The target is an S24/S26 family peptidase from Bacillaceae, possibly a single domain of it.

Target sequence: MLVNQETFSVLKQLVQENGSIELPAEGNSMFPFIRKGDKCQFVECIPSLLTKGDVVLFYSSSGQLVGHRFIRSELMNRKCVYFFKGDTNLGLDEPVIEADIIGKLVSVKKRKVYLKAERMHSLMWCKTLMTFPWLSGLLRVYLNKKNQLHQ

Starting minibinder: SKTKIAIALLKYFRKLAGSKDSTVQDAIMAYILIKNFVKAFKDDKSDYVKEFVKDMKKAGKKLLKEAGKGKSRVRSYKKIAKILKDFLYRAKKQ

Modelled complex:
């Protein structure tokens, strides 16, 4: 979802005020863990305490709100930058600075059931994608073909 | 603070009300902002806050419905701005 700087600022203030924010899922980059229309709960996080596989809401360099898995941080030019990857994407997102990190996913509301982000199946799926990175590409091809058939 | 957020939202909705090229995506984001903002008042039992929350929820649902039908949203953006303005005035009086 494309978001201007003023809207991004309000979203950050809401997370600070409430401790959390609920956003509907858009796109398929976290398929099948997160599907379109799922309600995602993000809480404030300390970026230096993120662990690999955490799903993080951040503001991209293209002005989009993105919820992807944390991979690693690096110190670049005296700044800590954070790297993320969608479950269906082939490569890493552009580096993200701390100021653009909004929160960490703690739950996904489907119809009657909440899925906690730290449940074993979410962590196992993350490990599977890290072990078999080509699987992300196969999921992307499947989603692209599915979208063509329904358009 | 809640007051800062309300002021920022008032400016946001006034801008949308004056824009001829607002999009369905703008309406969806507006609804998300309303939904999350009213959560900040879940523990406030004041009558004027309850009225504010009720009015914001109703206007937000109407806004989303208009967006889904491709209807003009200008009146809804103006109404939401008025609800926020009245809320800020009453909050100042407390």

All structures and binding outcomes here are computed, and none has been tested by experiment.

In the first round, F37L probably impairs binding severely. F37, on the binder's second helix, rests against target L14, and with leucine the model finds no reliable binding arrangement. Both side chains are hydrophobic, so the ring's size or shape likely matters. The starting design remains the parent sequence.

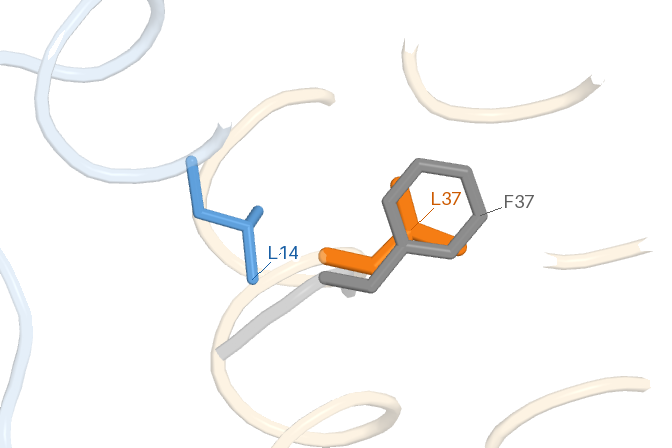
F37L beside target L14, with the old side chain gray, the new one orange and target residues blue. Throughout, dashed lines are the polar contacts of just the one model drawn; the discussion ignores those that don't recur across predictions.

Given L9K, the variant is expected to fall far short of the parent sequence in binding. L9, on the binder's first helix, only grazes target V10, yet the lysine variant has no dependable placement. A charge may be poorly tolerated beside this nonpolar surface.

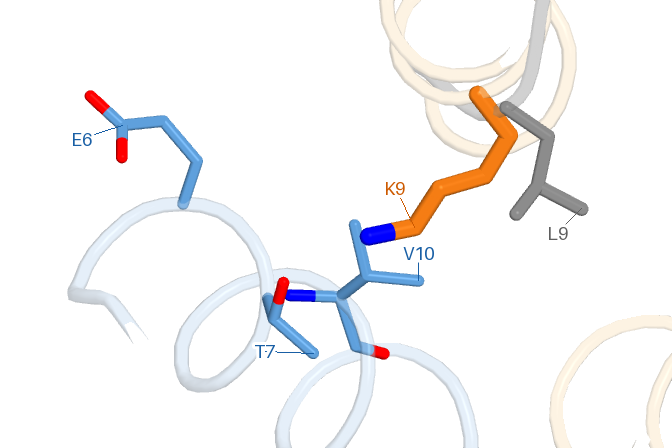
L9K overlaid on the parent's pose, with target E6, T7 and V10.

What A40D does to predicted binding is weaken it greatly. A40, on the binder's second helix, lies at the fringe of target E17 and N18. Aspartate leaves the complex uncertain, perhaps because it brings a negative charge near E17.

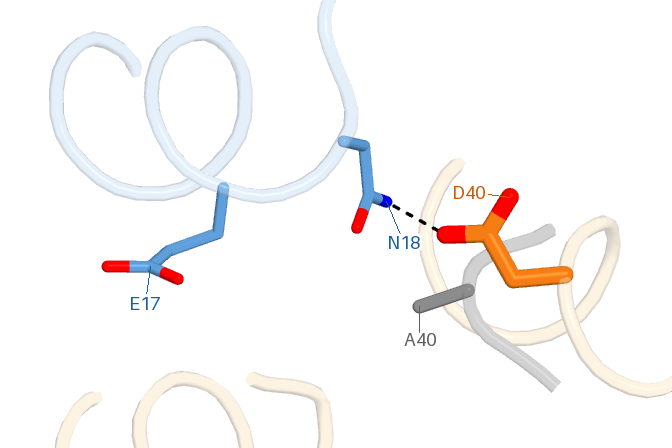
A40D with target E17 and N18.

With L33W, the binder's predicted affinity falls steeply. L33, also on the second helix, sits against target L11, whereas the tryptophan variant cannot be placed with confidence. The bulky indole is plausibly too large for this spot. The parent sequence is still the starting design.

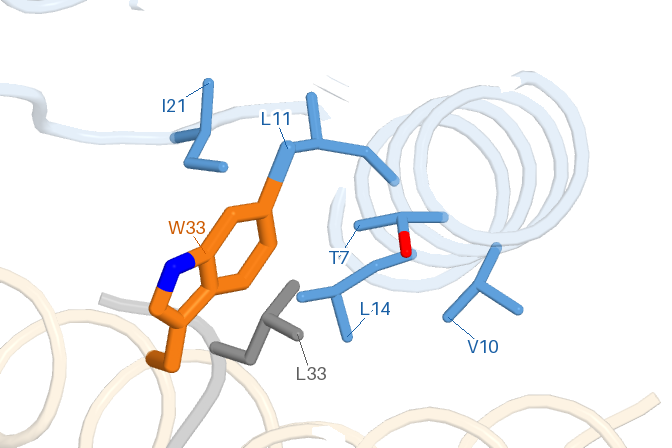
L33W with target T7, V10, L11, L14 and I21.

I32T seems to enhance modelled affinity greatly. On the binder's second helix, I32 lies against target M1 and P24, while T32 meets target L23 instead. Threonine keeps a branched shape but is smaller and more polar, which may let the helix settle better against the target's strand. The gain comes despite losing the salt bridge from binder K39 to target E22. I32T joins the parent sequence.

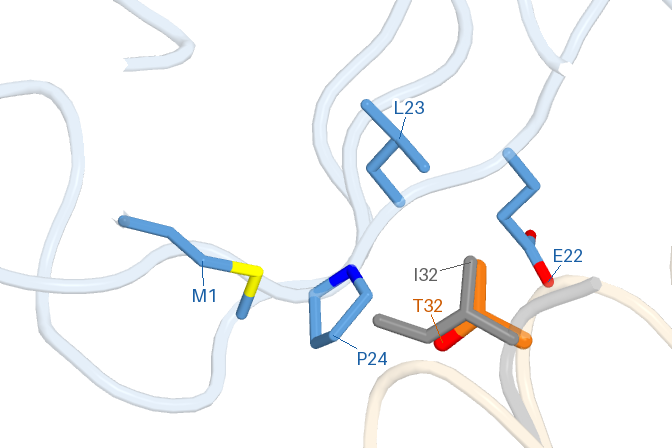
I32T with target M1, E22, L23 and P24.

I5V probably impairs binding substantially. I5, on the binder's first helix, spans target Q13, L14 and E17; valine, one carbon shorter, no longer reaches E17. Binder Y12 gains contact with target T7, binder L33 with target V10, and binder K15 forms a salt bridge with target E6. These do not compensate, suggesting that isoleucine's reach matters, and I5 stays.

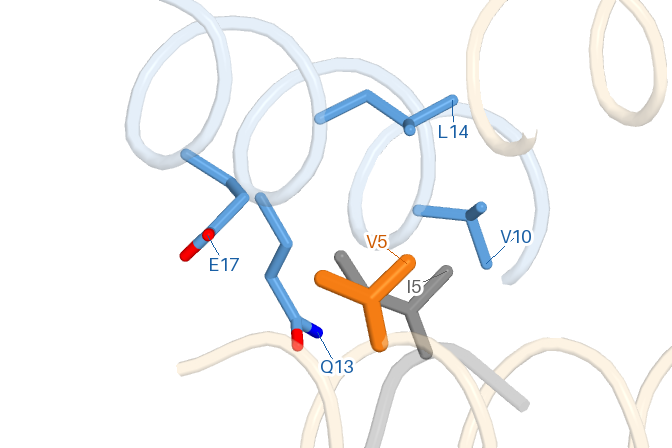
I5V with target V10, Q13, L14 and E17.

Given N36R, expected binding drops far below that of the parent sequence. N36, on the binder's second helix, nestles against target I21 and makes hydrogen bonds involving the backbone with target N18 and E22. Arginine yields no trustworthy complex. Its long, charged side chain likely cannot fit where the compact amide does.

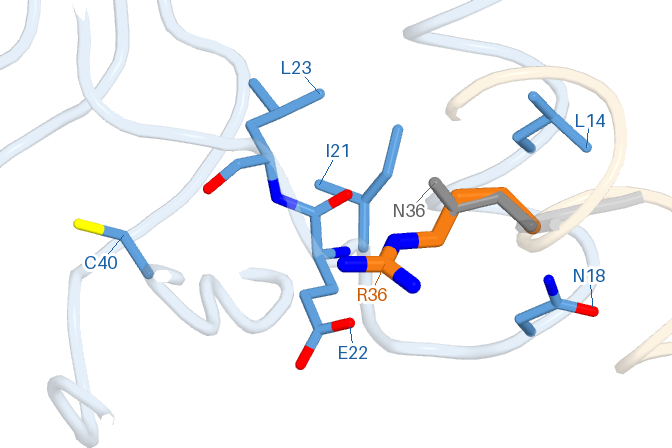
N36R overlaid on the parent's pose, with target L14, N18, I21, E22, L23 and C40.

What Y12V does to predicted binding is strengthen it. Y12, on the binder's first helix, only brushes target T7, while V12 sits against target E6. Removing the large ring may help the two helices fit together. Binder K15 also pairs with target E6, and binder L33 reaches target V10, though both contacts appeared with I5V too and so cannot guarantee a gain. The parent sequence now carries I32T+Y12V.

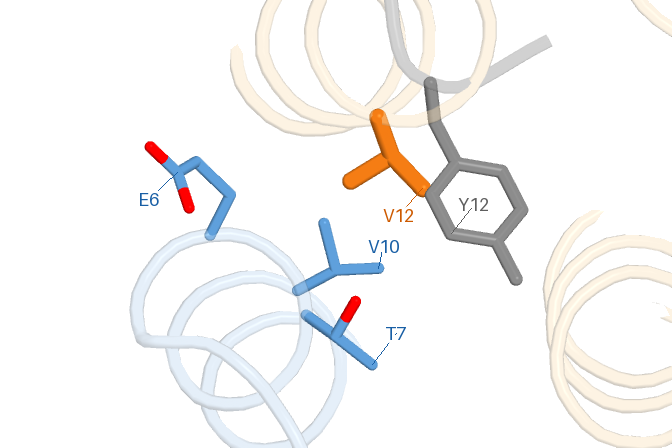
Y12V with target E6, T7 and V10.

Through A40G the binder loses a methyl group, and its predicted affinity holds about steady. Alanine skims target E17 and N18, and glycine only N18. The methyl appears dispensable, so the earlier loss with aspartate more likely reflects added charge or bulk. A40 is kept.

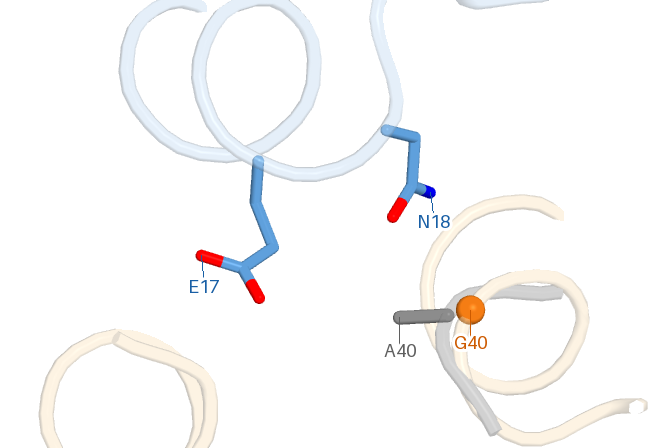
A40G with target E17 and N18.

K2R seems to leave modelled affinity essentially intact. K2, at the start of the binder's first helix, lies along target E17 and forms a salt bridge with it. Arginine keeps the contact and the positive charge but not the bridge, so that particular pairing may contribute little. The parent sequence retains K2.

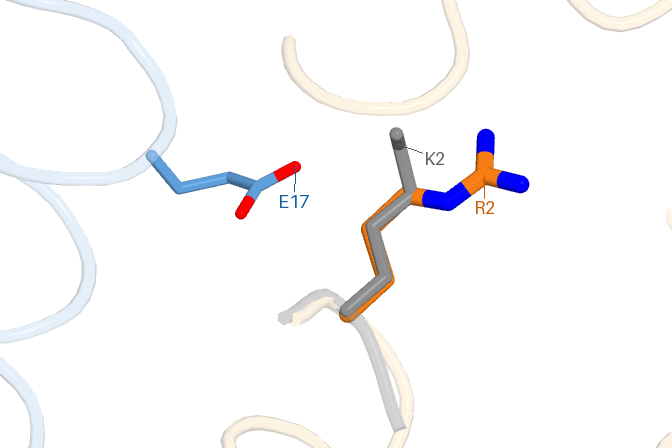
K2R with target E17.

L33M probably makes no real difference to binding. Binder L33 contacts target V10 and L11; methionine shifts to T7 and V10, while binder M29 takes up L11. Unlike rigid tryptophan, a flexible hydrophobic chain can apparently share out the same surface with its neighbor. The mutation is not carried forward.

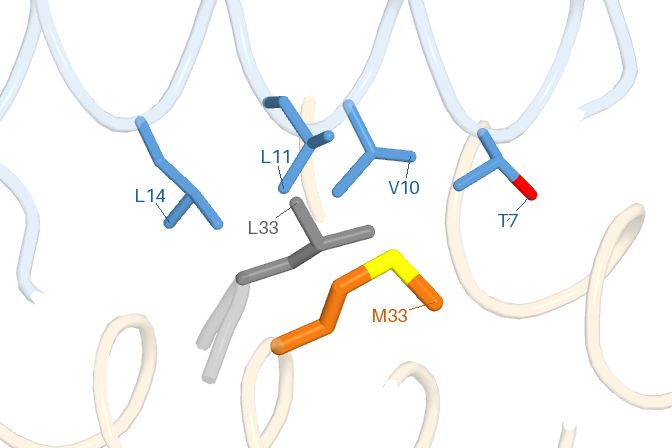
L33M with target T7, V10, L11 and L14.

Given N36D, the variant is expected to bind far more weakly than the parent sequence, in which N36 also touches target L14. Aspartate retains target N18 and I21 but loses L14 and the hydrogen bond to the backbone of target E22. The salt bridge from binder K2 to target E17 also goes. Aspartate is about asparagine's size, so the likely problems are its missing hydrogen bond donor and its charge near E22.

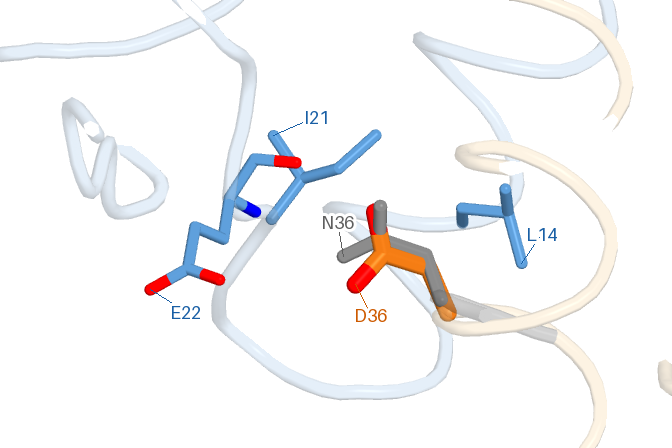
N36D with target L14, I21 and E22.

What N36Q does to predicted binding is weaken it, though less than aspartate or arginine does. Glutamine preserves both hydrogen bonds and the contact with target I21, but trades packing on target L14 for E22, and binder K35 loses its salt bridge to E22. The amide seems to suit the site, while the extra carbon likely disturbs the fit. N36 stays.

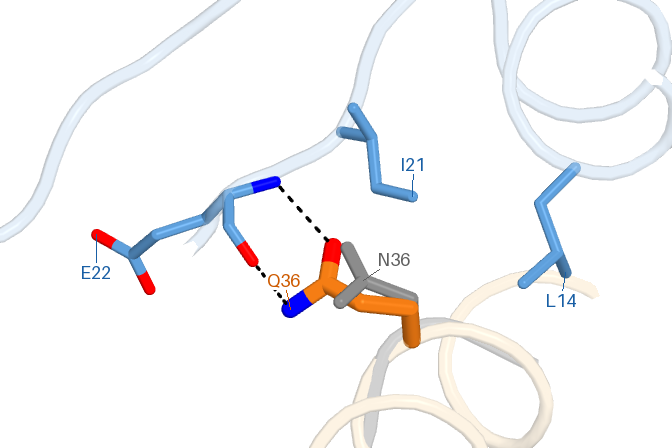
N36Q with target L14, I21 and E22.

With G68K, the binder's computed affinity holds roughly level. The position is on the binder's third helix, where neither glycine nor lysine makes lasting contact with the target, which fits the lack of effect. The parent sequence is unchanged.

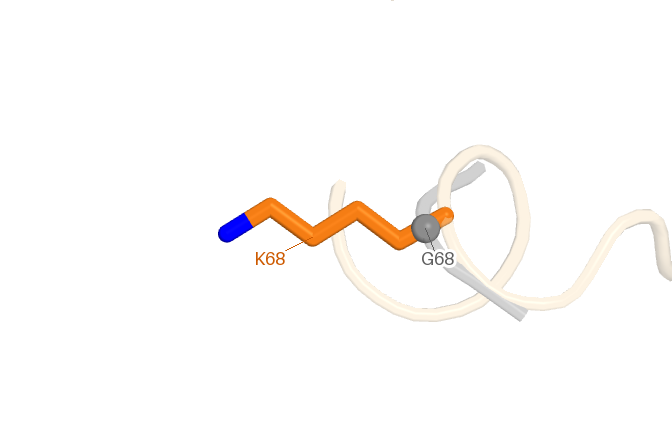
G68K, with no target residue close enough to draw.

K39R seems to leave predicted affinity much as it is. Binder K39, on the second helix, only skirts target N18 and E22. Arginine hydrogen bonds to target S20, including its backbone, but new bonds at this edge may do little more than replace those with water. It is not adopted.

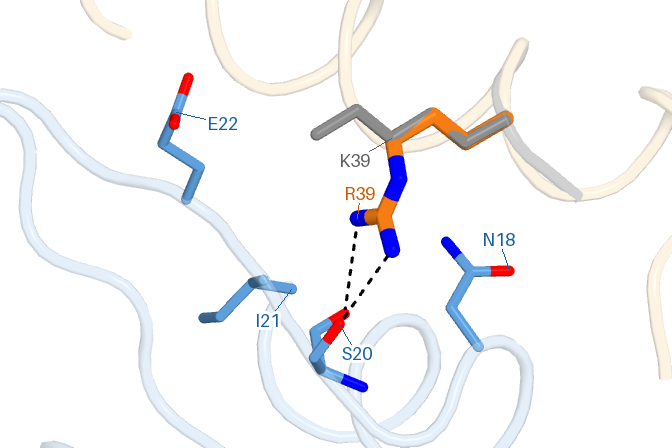
K39R with target N18, S20, I21 and E22.

The best design overall is I32T+Y12V, with a confidently modelled interface and predicted binding far stronger than that of the starting design.

Final sequence: SKTKIAIALLKVFRKLAGSKDSTVQDAIMAYTLIKNFVKAFKDDKSDYVKEFVKDMKKAGKKLLKEAGKGKSRVRSYKKIAKILKDFLYRAKKQ

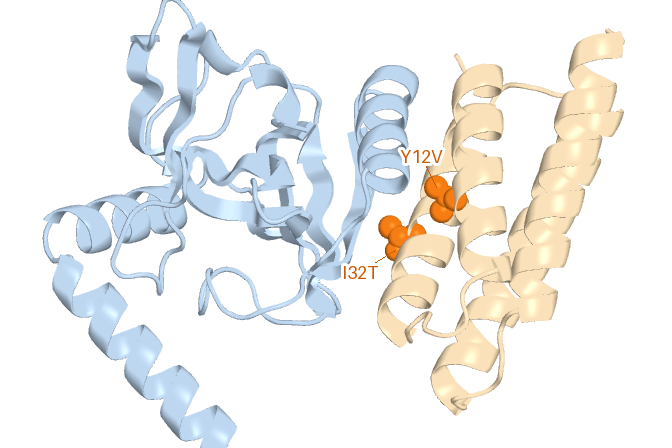
The final complex, with the target pale blue, the binder pale orange and the side chains changed from the start as orange spheres.

The predictions favor a binder whose first two helices cover target V10, L11 and L14 with well-sized hydrophobic side chains: isoleucine at binder position 5, leucine at 9, leucine or methionine at 33 and phenylalanine at 37. Binder position 36 does best with asparagine, whose short, neutral amide bridges target N18 and the E22 backbone. Smaller branched residues are preferred at 12 and 32, with valine against target E6 and threonine against target L23.

Around this core, binder K2, K15 and K35 pair with target E17, E6 and E22, although an added salt bridge or hydrogen bond does not by itself ensure better predicted binding. Binder positions 2 and 39 accept lysine or arginine, and 40 accepts alanine or glycine. The predictions disfavor shrinking 5 or 37, tryptophan at 33, lysine at 9, aspartate at 40, and lengthening or charging the side chain at 36.